Designing a minibinder against a cyanobacterial ATPase

A largely polar protein surface is awkward to bind, because its charged and hydrogen-bonding groups already have partners in water, and a binder must make up for the water it displaces. The site on this target, an ATPase from Cyanophyceae, posed that problem: lysines, a glutamate and exposed backbone lay across helices and loops, interspersed with a few aromatic rings and a leucine.

The target sequence was: MLTLEEGLAIVEQILPQGCLNKAQKIIFRSSWGGQSYHEIARAFDYDYGYIKDTGSKLWQLLTEILGEKVTKLNFKGVLQRYVKLKTGNEGFLAS

The starting binder, 64 residues long, was: MSALDRRIFENIEDNADDDAAVATYIVQNYATVLGDGPPTRRLERIFRKIARRNPSAALDALLQ

A model of the two together, with the target as the first chain:
Amino acid sequence: MLTLEEGLAIVEQILPQGCLNKAQKIIFRSSWGGQSYHEIARAFDYDYGYIKDTGSKLWQLLTEILGEKVTKLNFKGVLQRYVKLKTGNEGFLAS
Amino acid sequence: MSALDRRIFENIEDNADDDAAVATYIVQNYATVLGDGPPTRRLERIFRKIARRNPSAALDALLQ
């Protein structure tokens, strides 16, 4: 089972020009635990609209990089599949 | 309404433009919501609306 820190490391490895910014990391970590954007905004004293917009852009970025739809609700599963393909003992090479 | 129920509905609201994601999320969390109260009926209504407008998303969620 993929851990949060493993998932975050993978995302930062596949980003073409850098790493996630502070807000994106907060959204990633909190969303991994199932927290809503409302909960995130309250917990970290962010504007809700900013968090929602930033989260939406994060998933869109991952969608473009990974070549399949990534959402706040499915990204753990997408990353888990990605890792299995990359480390797979089934002989597949993702390109 | 419990804190867990609130989180579930907030996550649905935040992703309301994605029928496949919401349908899957509802199926995954349906067994976690106890009883036949208003929260369970609300999840059923949301899922039914998705099933009418996007039957493949609803079917895929049930078959996962």

Every structure and every effect on binding described here came from computation, and none was measured in an experiment.

In the starting model, the binder's first helix presented Arg7, Glu10, Asn11, Asp14 and Asn15 to the target. Asp18, in the following loop, formed a salt bridge with target Lys69, while Ala21 and Tyr25 of the second helix rested against target Thr71 and Leu73, respectively. Each round made substitutions in the best design so far, called the baseline.

Round 1 introduced D5A/N15S in the first helix. Binder Asp5 had no lasting contact with the target, and Asn15 lay against target Leu73. The binder with D5A/N15S was predicted to outbind the starting design and became the baseline. Ser15 still touched target Leu73 and Ala5 stayed out of the interface, so the contacts did not explain the gain. Alanine may have steadied the helix, but neither substitution was tested alone.

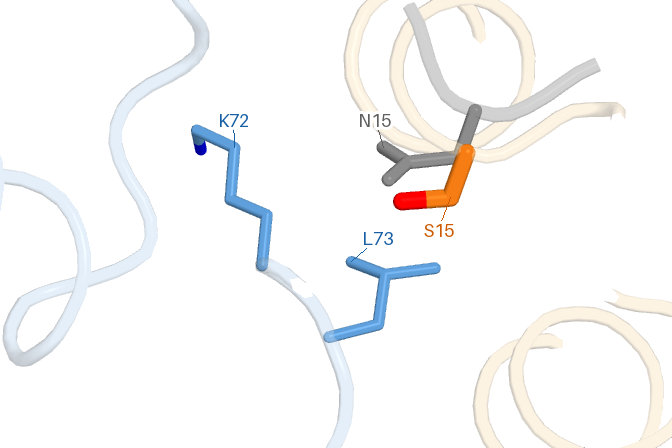
N15S is shown beside target Lys72 and Leu73, with the old side chain in gray, the new one in orange and target residues in blue. Dashes in these pictures mark polar contacts in a single prediction; only those that persist from model to model count as bonds in the text.

Round 2 tried N11H/D14T. Binder Asn11 hydrogen-bonded to the target's Gly34 backbone and to Lys72, and touched its Ser36 and Leu73. Binder Asp14 lay against target Tyr37 and hydrogen-bonded to its backbone. The predicted effect on binding was strongly unfavorable, and the pair was dropped. The variant could not be placed reliably on the target. Hydrogen bonds to backbone demand precise geometry, which a bulkier histidine or a branched threonine may have been unable to supply.

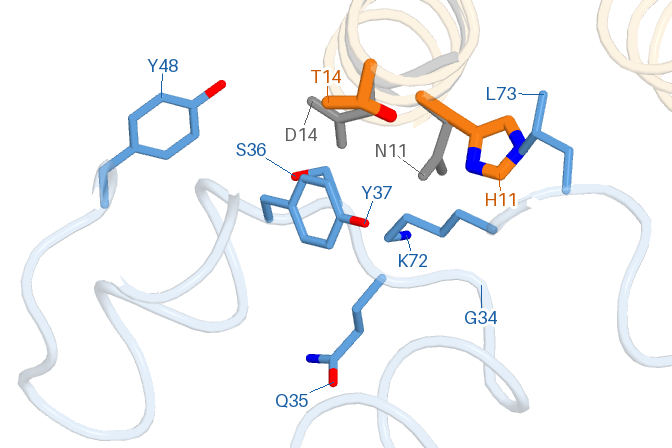
N11H/D14T is overlaid on the baseline pose near target Gly34, Ser36, Tyr37 and Lys72.

Round 3 combined D14W/A21L. Binder Asp14 held the backbone of target Tyr37, while Ala21 only grazed target Thr71, Leu73 and Asn74. This binder was computed to be a far weaker hit than the baseline, and no dependable complex emerged. Both substitutions added bulk and one removed a hydrogen-bond acceptor, so crowding and lost polar contact were both plausible causes.

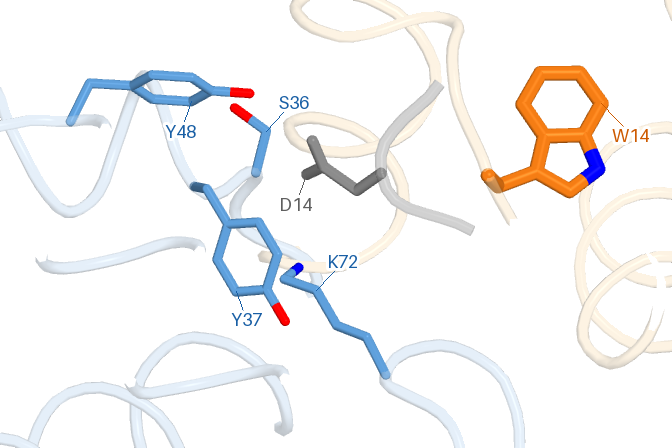
D14W is overlaid on the baseline pose beside target Ser36, Tyr37, Tyr48 and Lys72.

Round 4 took A21L alone, changing the small binder side chain near target Thr71, Leu73 and Asn74. Given A21L, the model expected greatly diminished binding, and the baseline stayed. Again the binder found no clear position. Leucine here was enough to do the damage, probably because the second helix approached the target too closely to leave room for it.

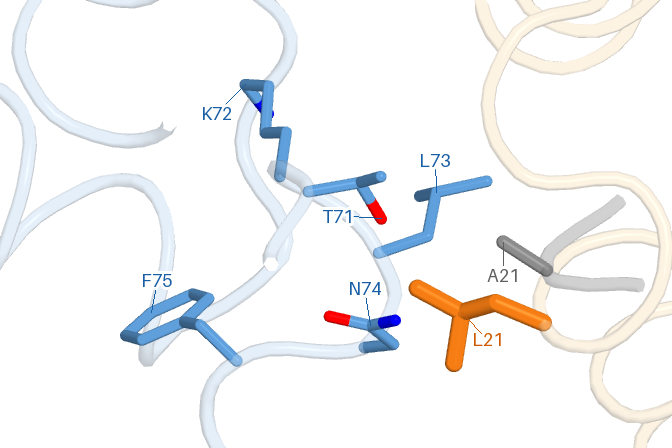
A21L is laid onto the baseline pose next to target Thr71, Leu73 and Asn74.

Round 5 tested E10D/Y25F. Binder Glu10 hydrogen-bonded to target Ser36 and lay against His38, close to the like charge of target Glu39. Binder Tyr25 rested on target Leu73. Set against the baseline, the variant showed inferior predicted binding and was not kept. Asp10 still touched target Ser36 but lost the hydrogen bond and the His38 contact. Phe25 stayed on target Leu73, and binder Asp14 gained a salt bridge to target Lys72. The shorter acid may have lacked reach, although the missing tyrosine hydroxyl could also have mattered.

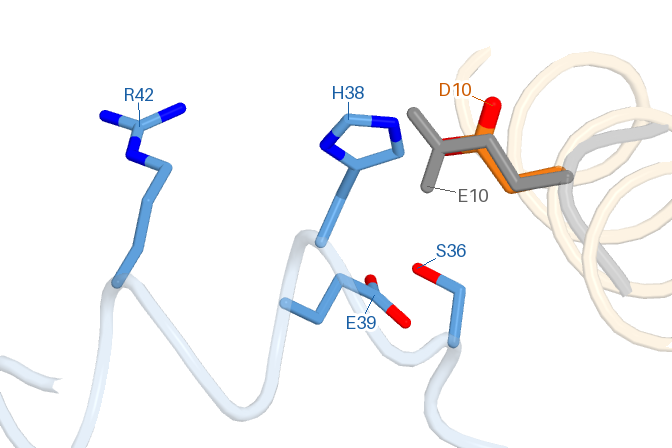
E10D is shown with target Ser36, His38, Glu39 and Arg42.

Round 6 made V22I/P38E. Binder Val22, in the second helix, just brushed target Leu73, and binder Pro38, in the third, had no regular target partner. By prediction, this variant should bind more tightly than the baseline, and both substitutions were carried forward. Ile22 touched the target as lightly as valine had, and Glu38 found no steady partner. Replacing a helical proline may have helped the fold, but the contacts gave no explanation.

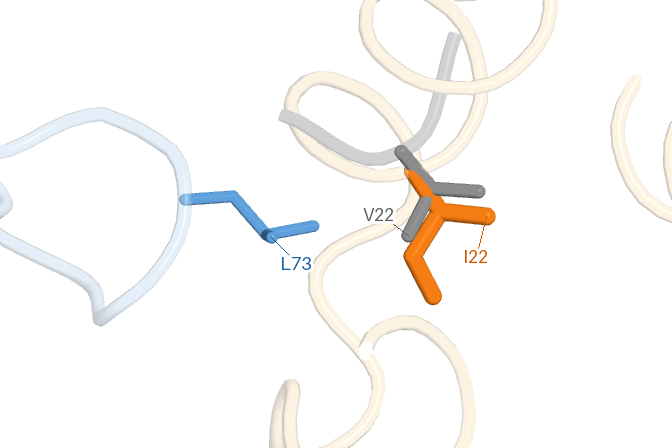
V22I is shown next to target Leu73.

Round 7 tried D14K/A21V. In this baseline, binder Asp14 hydrogen-bonded to target Tyr48 as well as the Tyr37 backbone, and Ala21 sat against target Leu73. The binder with D14K/A21V was predicted to underperform the baseline by a wide margin, with no trustworthy bound arrangement. Lysine could not accept hydrogen bonds as aspartate had, and valine may have crowded position 21, but their effects could not be separated.

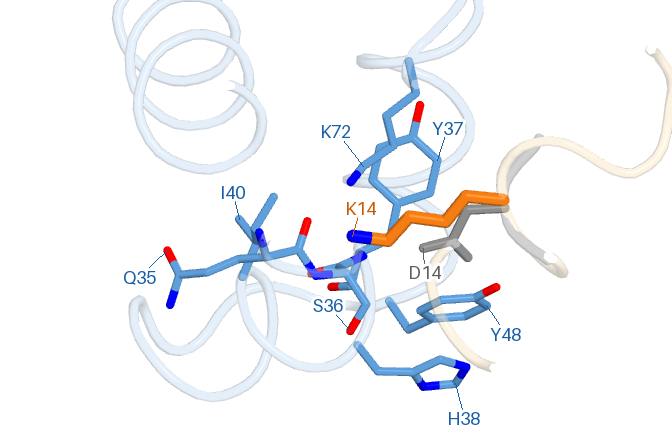
D14K is overlaid on the baseline pose among target Ser36, Tyr37, Tyr48 and Lys72.

Round 8 isolated Y25F, removing the hydroxyl from the binder ring that lay on target Leu73. The computed effect on binding was unfavorable, so Tyr25 stayed. Phe25 kept the leucine contact, but binder Asn11 lost its contact with target Ser36, and binder Asp14 traded its hydrogen bond to target Tyr48 for packing and a salt bridge with Lys72. The hydroxyl had no evident target partner, so its role may have been indirect. This substitution could also have accounted for the loss in round 5.

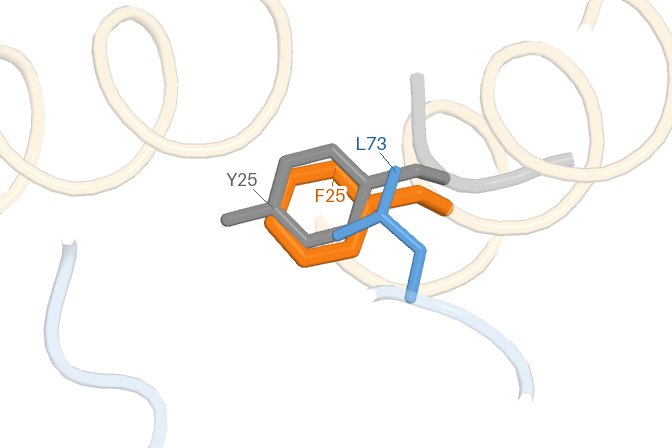
Y25F is shown against target Leu73.

Round 9 brought together E13F/I22V/Y25K. Binder Glu13 lightly touched target His38 and Tyr48, while binder Ile22 grazed target Leu73 and Tyr25 lay against it. The variant was modelled as a much weaker hit than the baseline, and its placement was uncertain. Losing the aromatic ring beside a hydrophobic leucine was a reasonable suspect, though the other substitutions could not be cleared.

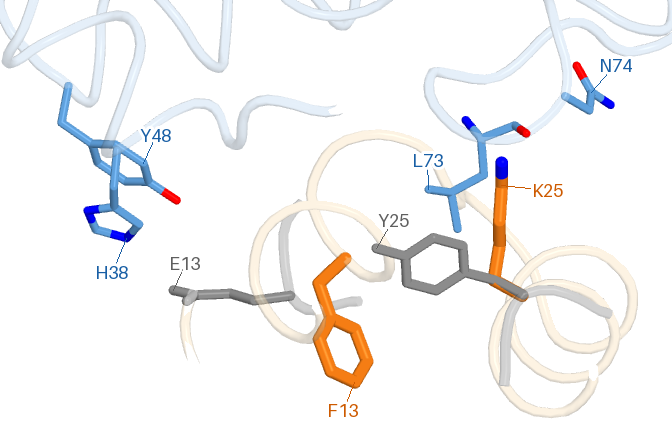
E13F and Y25K are laid onto the baseline pose with target His38, Tyr48, Leu73 and Asn74.

Round 10 tested R7H/D14W. Binder Arg7 ran along target Gly34, Gln35 and Glu39, forming a salt bridge with the last. Binder Asp14 hydrogen-bonded to target Tyr48 and the Tyr37 backbone. Given this pair, the model expected sharply diminished binding, and the baseline was retained. With no reliable complex to inspect, this round alone could not distinguish the loss of arginine's charge from the arrival of tryptophan's bulk.

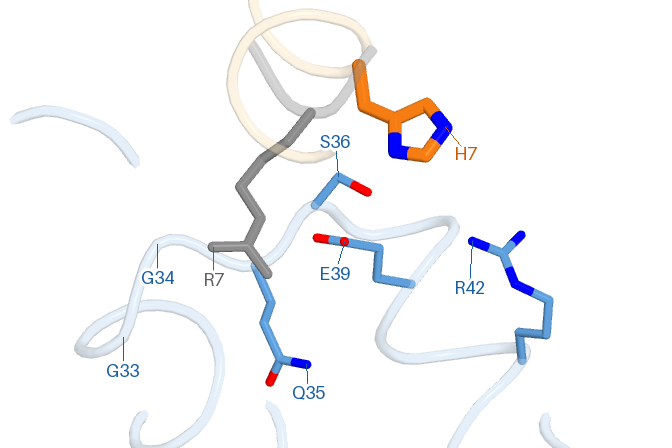
R7H is overlaid on the baseline pose near target Gly34, Gln35 and Glu39.

Round 11 took R7H alone, replacing the binder arginine that paired with target Glu39 and touched Gly34 and Gln35. Compared with the baseline, its predicted binding was superior, and it was adopted. His7 lay against target Glu39 and hydrogen-bonded to it. Binder Asp14 gained packing and a salt bridge with target Lys72, and Ser15 gained a hydrogen bond to the target's Leu73 backbone. In exchange, binder Asn11 left target Leu73, Asp14 lost its bond to target Tyr48, and Asp18 lost its salt bridge to target Lys69.

The more compact histidine may have let the helix settle differently. The Asp14 exchange was unlikely to be the whole explanation, since it had also accompanied the loss in round 8. This result also pointed to D14W as the harmful substitution in round 10.

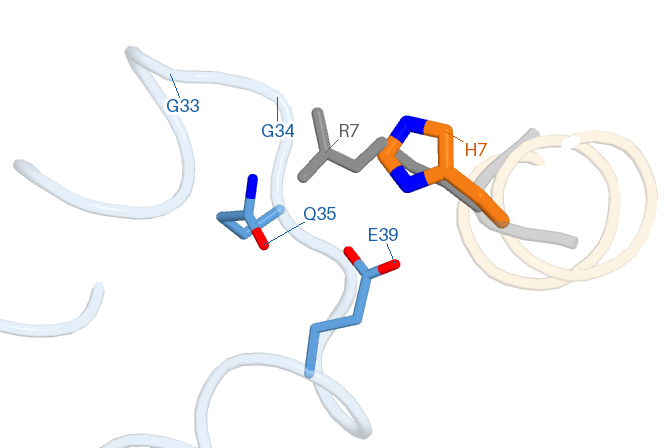
R7H is shown with target Gly33, Gly34, Gln35 and Glu39.

Round 12 made E10V/S15N. Binder Glu10 hydrogen-bonded to target Ser36 and touched His38, while Ser15 bonded to the target's Leu73 backbone. According to the model, this variant should bind far less tightly than the baseline, and it was discarded without yielding a credible complex. Asn15 had been compatible with a bound structure in the starting design, so suspicion fell more on valine, whose side chain cannot hydrogen-bond. Losing the serine's backbone bond may have contributed too.

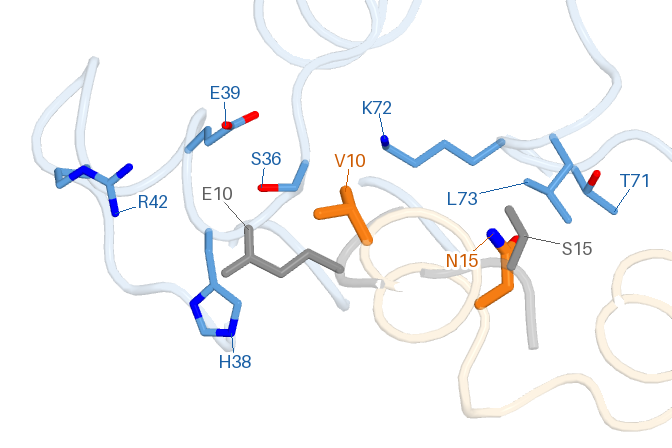
E10V/S15N is shown near target Ser36, His38, Lys72 and Leu73.

Round 13 combined I22V/K49E/D60R. Binder Ile22 brushed target Leu73, whereas Lys49 and Asp60, in the binder's third and fourth helices, made no persistent target contact. The binder with these substitutions was predicted to outbind the baseline and replaced it. Val22 kept only a glancing contact, and Glu49 and Arg60 remained outside the interface, leaving the gain unexplained. Position 22 had now changed in both directions within improved variants, which suggested no strong preference between valine and isoleucine.

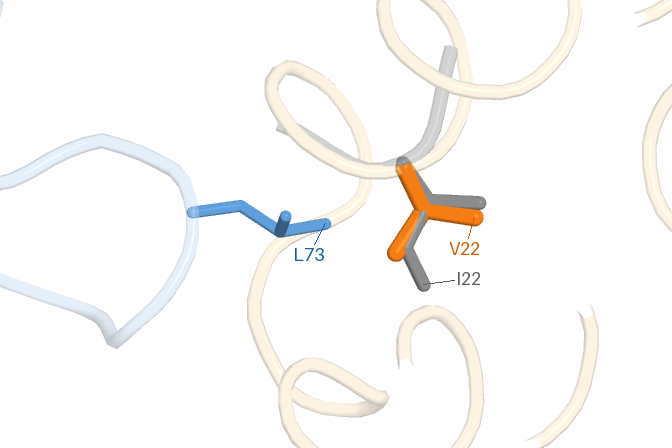
I22V is shown beside target Leu73.

Round 14 tried D14E/D17M/A21L. Binder Asp14 bonded to the target's Tyr37 backbone and paired with its Lys72. Asp17, in the binder's loop, held target Lys69 through a backbone hydrogen bond and a salt bridge, and Ala21 touched target Leu73. The modelled effect on binding was heavily unfavorable, and the set was rejected. No well-defined complex was obtained. A21L had been damaging alone, so little could be concluded about the longer acid or the methionine.

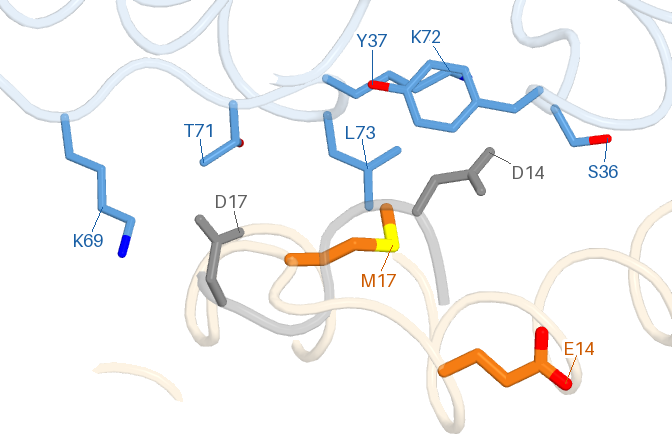
D14E and D17M are overlaid on the baseline pose near target Tyr37, Lys69 and Lys72.

Round 15 tested E13V/D17W/Y25F. Binder Glu13 grazed target Tyr48, Asp17 paired with target Lys69, and Tyr25 rested on target Leu73. This binder was predicted to be a far weaker hit than the baseline and could not be positioned with confidence. Y25F alone had cost less on an earlier baseline, which suggested added harm from losing the Asp17 salt bridge, from placing valine in the first helix, or from both.

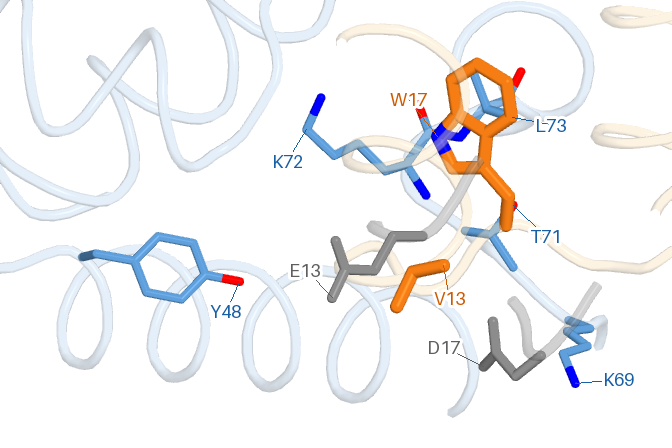
D17W and E13V are laid onto the baseline pose with target Tyr48, Lys69 and Thr71.

Round 16 made E10R alone. Binder Glu10 hydrogen-bonded to target Ser36 and lay against His38, near the negative charge of target Glu39. Given E10R, the model expected severely diminished binding, so glutamate stayed. The variant had no convincing bound position. Although arginine might in principle have paired with target Glu39, the glutamate's fit against target Ser36 and His38 apparently mattered more than the nearby repulsion.

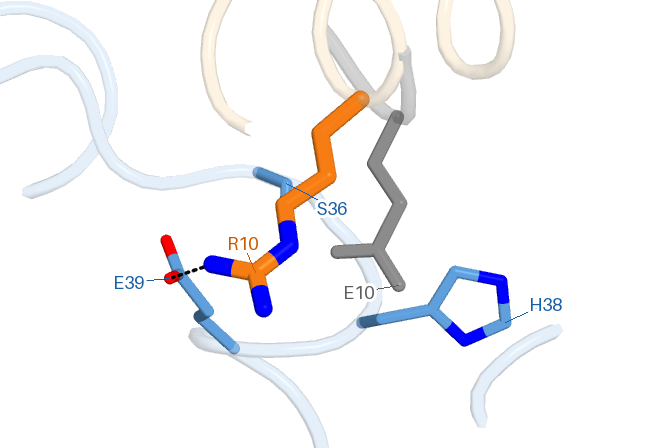
E10R is shown with target Ser36, His38 and Glu39.

The best design overall was the one from round 13: MSALARHIFENIEDSADDDAAVATYIVQNYATVLGDGEPTRRLERIFREIARRNPSAALRALLQ

It carried D5A/R7H/N15S/P38E/K49E/D60R, with position 22 returned to valine. Its predicted binding was far better than that of the starting design, and its interface was modelled with confidence.

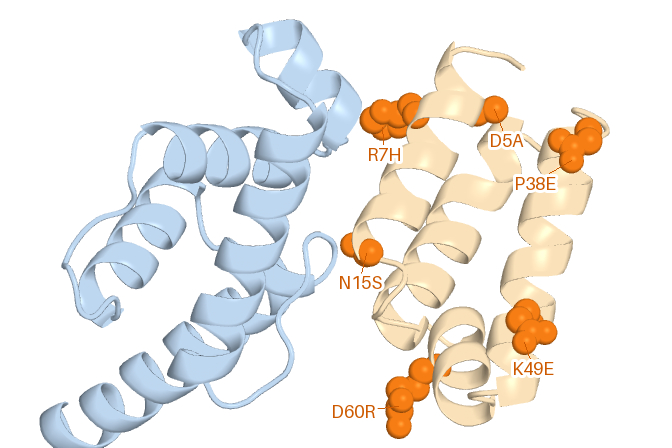
The whole final complex is shown with the target in pale blue, the binder in pale orange and the side chains that differ from the start as orange spheres.

Taken together, the predictions favored a polar first helix that met the target's backbone as well as its side chains. That meant His7 against target Glu39, Glu10 against target Ser36 and His38, Asn11 bonded to the target's Gly34 backbone and Lys72, Asp14 engaging the target's Tyr37 backbone and Lys72, and Ser15 bonded to the target's Leu73 backbone. In the binder's loop, Asp17 paired with target Lys69, and Asp18 hydrogen-bonded to target Thr71 and Asn74. Support for positions 11, 15, 17 and 18 came only from contacts or combined substitutions, so those preferences were less certain.

On the second helix, the predictions favored a small alanine at 21 and a tyrosine at 25, both against target Leu73, with either valine or isoleucine at 22. The clearest things to avoid were leucine at 21, tryptophan at 14, arginine at 10 and, less severely, phenylalanine at 25. Every variant that replaced binder Glu10, Asp14, Ala21 or Tyr25 was predicted to bind worse, making these the side chains to preserve first.